User: What chemical problem does this site on a bacterial PqqD family protein pose for a nanobody?

Reply: It is a largely helical surface where acidic side chains surround small nonpolar patches. A binder has to cover those patches without stranding charged groups away from water or a partner. All structures and binding outcomes here are computed, not measured.

User: Here are the sequences, with each chain numbered sequentially rather than by an antibody scheme.

Target: MITLENCFQKSDKVPWRIIEGEAILVGVEQGEVIHLNDTAAEIWNAIDEKNTVKDIVNHILDEFEVEKEEAEKDVLELLDKLLEKGVIEPK

Starting nanobody, our first reference: EVQLVESGGGLVQAGGSLRLSCAASGSIFGAGSRRWYRQAPGKQRELVASILLTGRTKYVDSVKGRFTISRDNAENTLYLQMNSLKPEDTAVYYCWDRRFNRSGSSYWGQGTQVTVSS

Take L to M at position 52 with R to L at 98. L52 in CDR2 packs against target E42 and E63, and R98 in CDR3 forms a salt bridge with target D62. Keep, cut or indifferent?

Reply: Cut; predicted binding worsens, and no reliable pose emerges. Leucine cannot replace the salt bridge, and methionine is more flexible than the leucine it displaces, so either could be responsible.

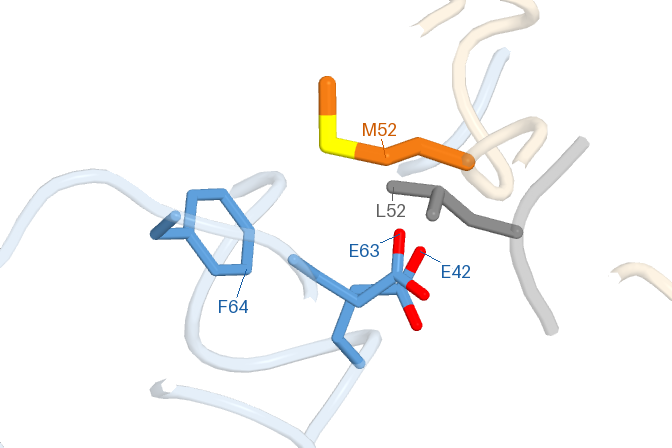
L to M at binder position 52 beside target E42, E63 and F64, with the old side chain gray, the new one orange and the target blue. Each close-up shows one of several predicted models, with close polar atoms joined by dashes; the text counts only contacts that most of the models share.

User: Should S to Q at position 50 bind worse than the reference? This CDR2 serine only grazes target E63.

Reply: Yes, it is predicted to bind worse, and its placement is uncertain. So slight a contact explains little, though the longer glutamine may lack room.

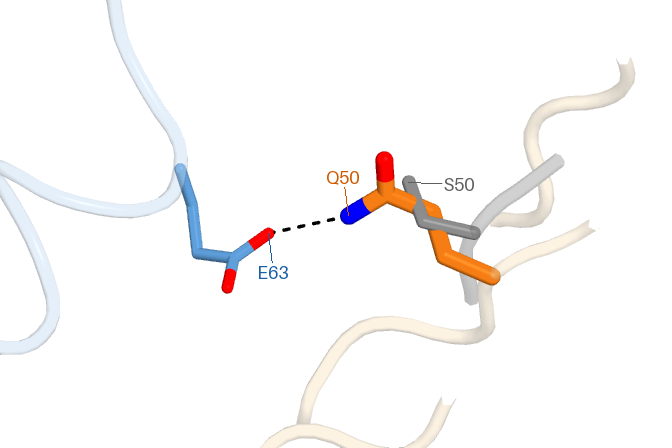
S to Q at binder position 50, with target E63.

User: How do L to R at position 53 and R to H at 98 alter recognition? Besides the salt bridge at 98, this involves CDR2's L53, which lies against target E42, N45, A46 and H59 and hydrogen-bonds to E42 through its backbone.

Reply: Predicted recognition worsens, with no settled pose. Arginine puts charge where leucine packed, while histidine is shorter than arginine and mostly neutral. Their effects cannot be separated.

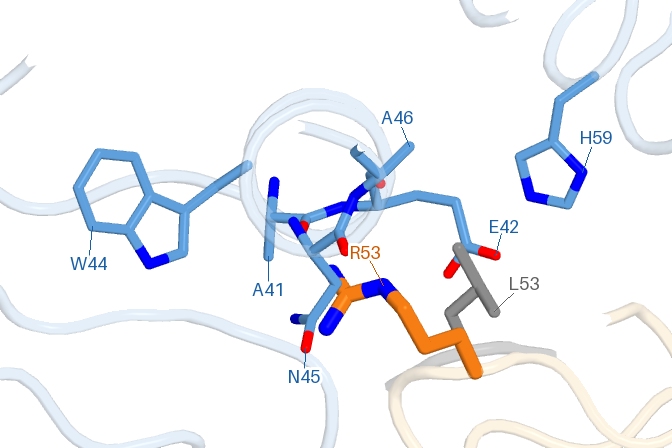
L to R at binder position 53, among target E42, N45, A46 and H59.

User: Do L to H at position 53 and T to S at 54 make the binder less effective? Next to that leucine, T54 packs on target A41 and E42, and hydrogen-bonds to E42 through both backbone and side chain.

Reply: Yes, less effective in the prediction, and the docking is unclear. Serine keeps the hydroxyl but loses a methyl, and histidine is more polar than leucine, so both may weaken packing.

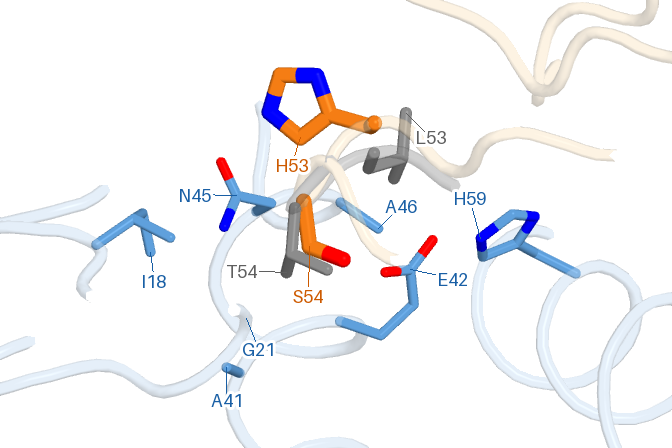
L to H at binder position 53 and T to S at 54, near target A41, E42 and H59.

User: Is L to N at position 53 alone, changing the leucine that rests on target A46 and its neighbours, a gain or a loss?

Reply: A large predicted loss, without a trustworthy pose. Asparagine is close to leucine in size, which suggests that this spot needs nonpolar surface. An amide is costly to bury without hydrogen-bond partners.

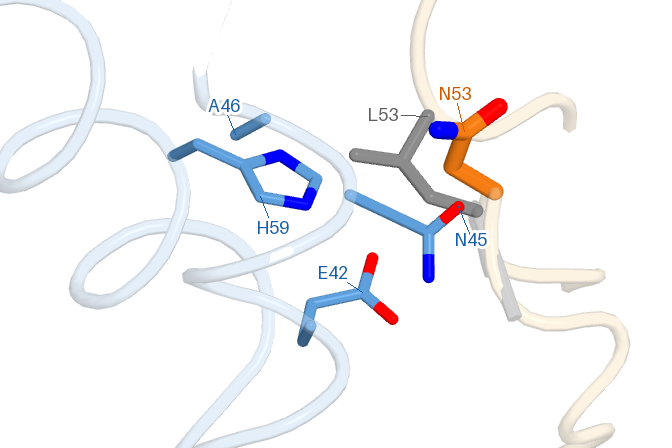
L to N at binder position 53, with target E42, N45, A46 and H59.

User: Give me a call on L to Y at position 53 with T to R at 54. Both original residues grip target E42.

Reply: Cut; modelled binding worsens greatly, and no convincing complex forms. Arginine might seem suited to an acidic surface, but both replacements are bulky and may not fit against the helix.

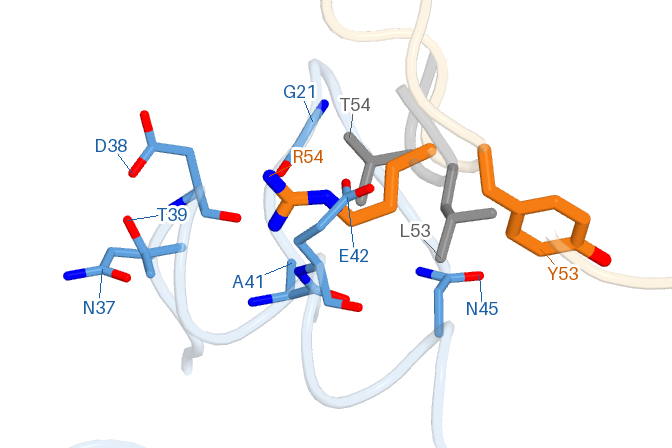
L to Y at binder position 53 and T to R at 54, near target D38, A41 and E42.

User: Should T to G at position 54 with K to H at 58 bind worse? T54 holds target E42, and CDR2's K58 hydrogen-bonds to the backbone of target E63.

Reply: Yes, far worse by prediction, with the pose unresolved. Glycine has no hydroxyl and loosens the loop, while histidine may fall short of lysine's reach. Either could matter.

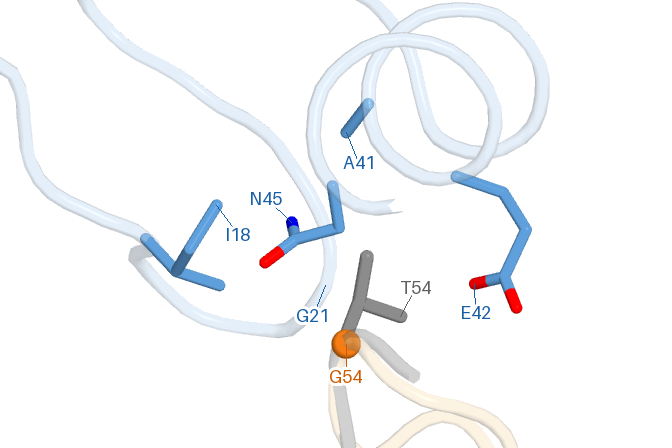
T to G at binder position 54, beside target A41 and E42.

User: How does F to Y at position 100 alter recognition? This CDR3 phenylalanine packs against target A46, N51 and H59.

Reply: Predicted recognition worsens sharply, and the binder finds no dependable placement. The only addition is a hydroxyl, so the site probably lacks either room or a partner for it.

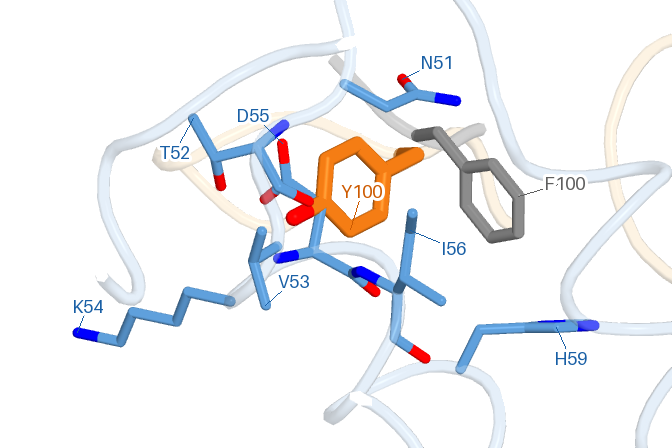
F to Y at binder position 100, near target N51, D55 and H59.

User: Do L to R at position 53 and T to G at 54, replacing the pair that covers target A41, E42 and A46, make the binder less effective?

Reply: Yes, much less effective as modelled, and no pose is credible. Nonpolar packing and a hydrogen-bonding hydroxyl are removed together, and a positive charge apparently cannot compensate.

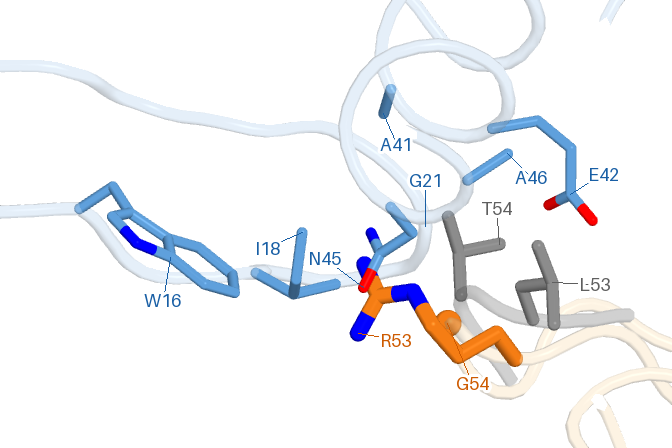
L to R at binder position 53 and T to G at 54, with target A41, E42 and A46.

User: Is F to L at position 100, where the ring meets target A46, N51 and H59, a gain or a loss?

Reply: A predicted gain, and this variant becomes the reference. Leucine keeps the packing on target A46 and H59 but gives up N51. A smaller nonpolar side chain may sit more comfortably here than a rigid ring.

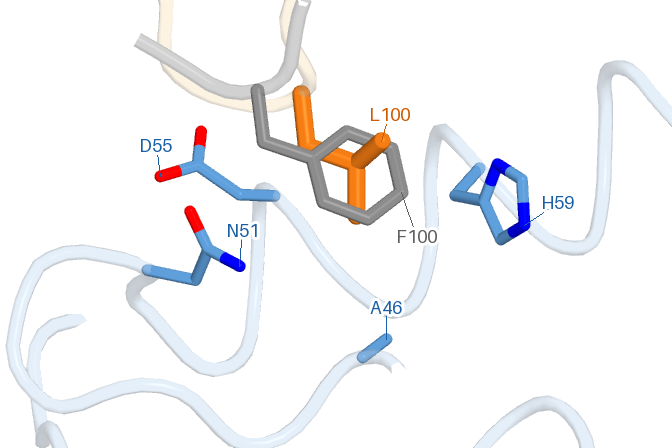
F to L at binder position 100, with target A46, N51, D55 and H59.

User: What is your call on G to N at position 30 with T to N at 54? G30 in CDR1 has no steady contact. T54 now packs on target I18 and G21 as well as A41 and E42.

Reply: Cut; expected binding falls steeply, and the arrangement is uncertain. Asparagine may fail to copy threonine's packing and hydrogen-bond geometry, though losing glycine could also strain CDR1.

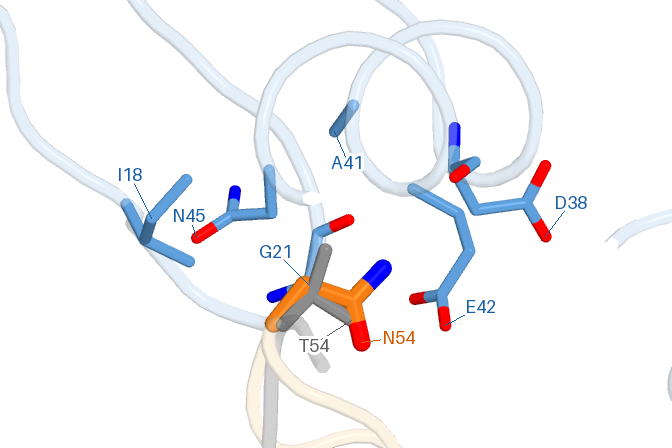
T to N at binder position 54, among target I18, G21, A41 and E42.

User: Should R to Y at position 98, the salt-bridge partner of target D62, bind worse than the reference?

Reply: Yes, the prediction is far worse, with no reliable docking. This substitution stands alone and suggests that the charge pair matters. The leucine and histidine tried earlier also lack a dependable positive charge.

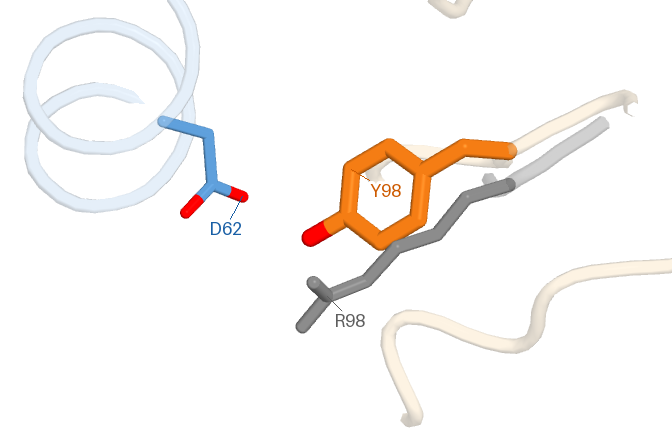
R to Y at binder position 98, with target D62.

User: How do L to Y at position 100 and N to V at 101 alter recognition? L100 packs on target A46 and H59, while N101 brushes target K50, N51 and D55.

Reply: Modelled recognition is much poorer, and the pose is in doubt. That agrees with the earlier tyrosine at 100, but valine's share is unknown.

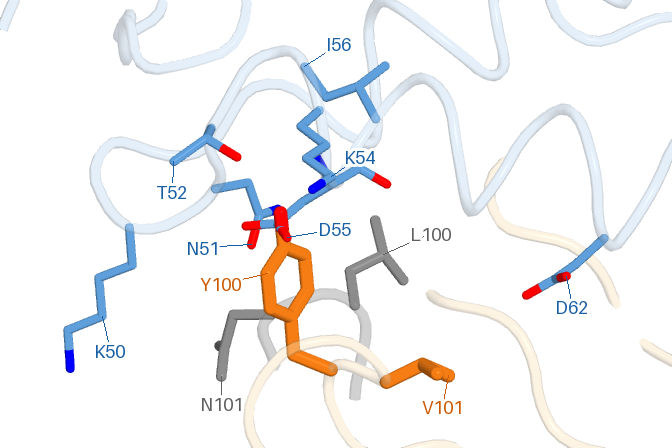
L to Y at binder position 100 and N to V at 101, near target K50, N51 and D55.

User: Do T to N at position 54 and L to R at 100 make the binder less effective? The threonine bonds to target E42, and the leucine covers target A46 and H59.

Reply: Yes, far less effective by prediction, with no clear binding mode. Both CDR2 and CDR3 trade nonpolar surface for polar groups, which may unsettle two anchors at once.

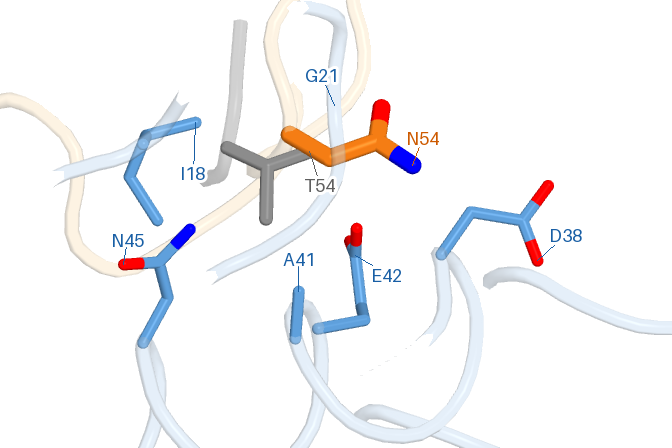
T to N at binder position 54, near target D38, A41 and E42.

User: Are R to K at position 56 and R to E at 98 a gain or a loss? R56 in CDR2 now packs on target D38, and R98 pairs with target D62.

Reply: A large predicted loss, and the binder cannot be placed with confidence. Lysine preserves charge, whereas glutamate would face another acid. Repulsion is the likelier cause, though it is not isolated.

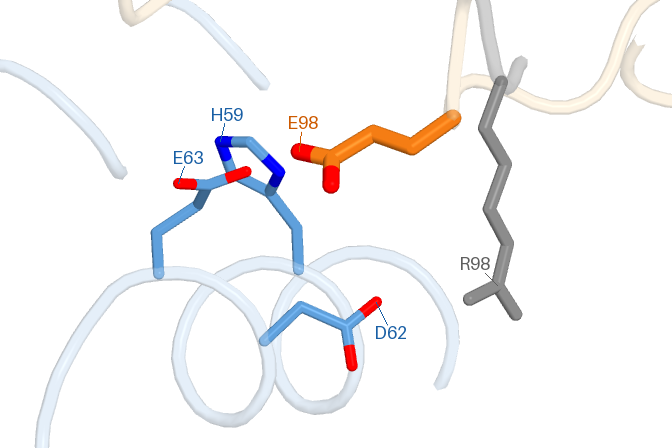
R to E at binder position 98, with target H59, D62 and E63.

User: Give me a call on I to T at position 28 with G to S at 32. Neither CDR1 residue touches the target consistently.

Reply: Keep; predicted binding improves, and both substitutions enter the reference. Neither new residue makes a steady contact, so the contacts do not explain the gain. An effect on loop shape is possible.

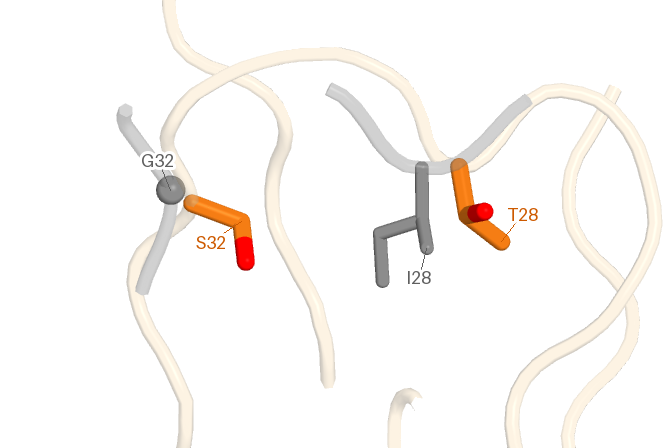
I to T at binder position 28 and G to S at 32, with no target residue close enough to draw.

User: Should R to Y at position 99 with L to I at 100 bind worse? R99 has no steady contact, and L100 rests on target A46 and H59.

Reply: No, it is predicted to bind better, and both carry forward. Y99 makes no steady contact, while I100 packs on target N51, D55 and H59. Binder N101 gains a backbone hydrogen bond to target N51, and binder L52 reaches target F64, although binder T54 loses target N45. The loops may seat better, but neither substitution can be credited alone.

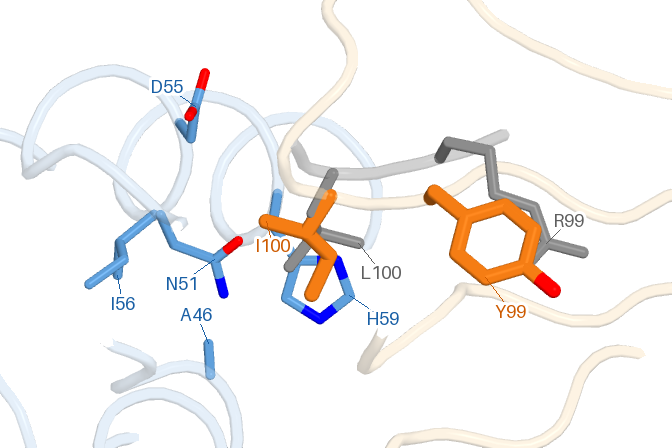
R to Y at binder position 99 and L to I at 100, near target N51, D55 and H59.

User: How does L to N at position 53 alter recognition in this reference? The leucine still contacts target E42, N45, A46 and H59.

Reply: Predicted recognition worsens greatly, so leucine stays. Asparagine only skims target N45, and the backbone bond to target E42 is gone. Binder F29 picks up target K50, but binder S33 loses a hydrogen bond to target H59 and binder N101 stops packing on target N51. The leucine probably positions the wider interface.

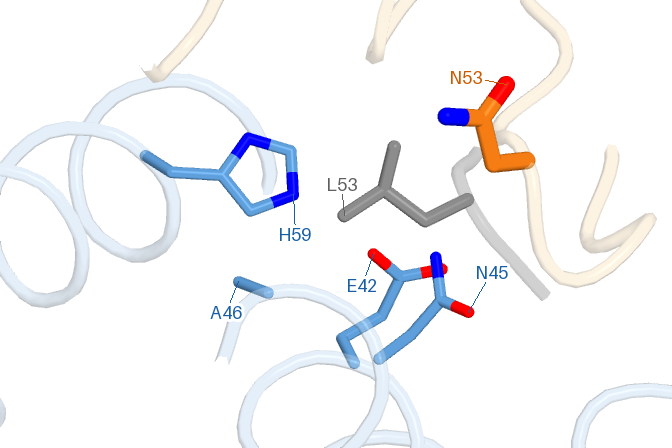
L to N at binder position 53, beside target E42, N45, A46 and H59.

User: Which design is best overall?

Reply: The one carrying T28, S32, Y99 and I100. It is predicted to bind far better than the start, with moderate confidence in its interface.

Final sequence: EVQLVESGGGLVQAGGSLRLSCAASGSTFGASSRRWYRQAPGKQRELVASILLTGRTKYVDSVKGRFTISRDNAENTLYLQMNSLKPEDTAVYYCWDRYINRSGSSYWGQGTQVTVSS

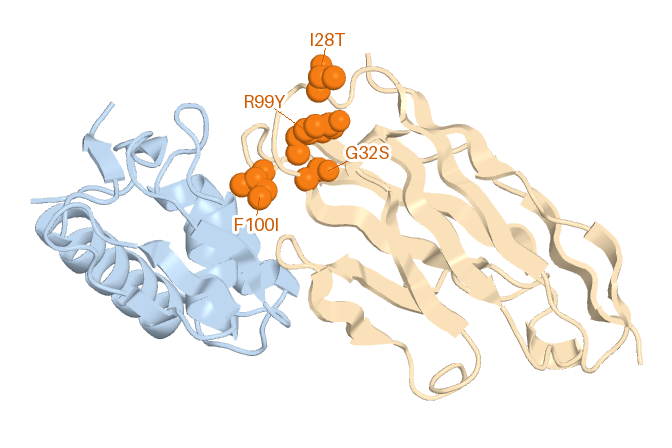
The final complex, with the target pale blue, the binder pale orange and the side chains that differ from the start as orange spheres.

User: What does this target want from a binder?

Reply: The predictions favor two aliphatic anchors flanking target H59: leucine at binder position 53, and isoleucine or leucine at 100. They also favor arginine at 98 for target D62, and threonine at 54 to pack against and hydrogen-bond with target E42, although 54 only ever changes alongside another position.

Around this core, the best model keeps binder S33, R35 and K58 as polar partners for target E63, binder L52 against target F64, and binder N101 against target N51.

The predictions argue against polar or charged side chains at 53 and 100, glutamine at 50, and giving up arginine at 98. Even on this acidic surface, no variant that introduces an arginine at a packing position is predicted to bind better.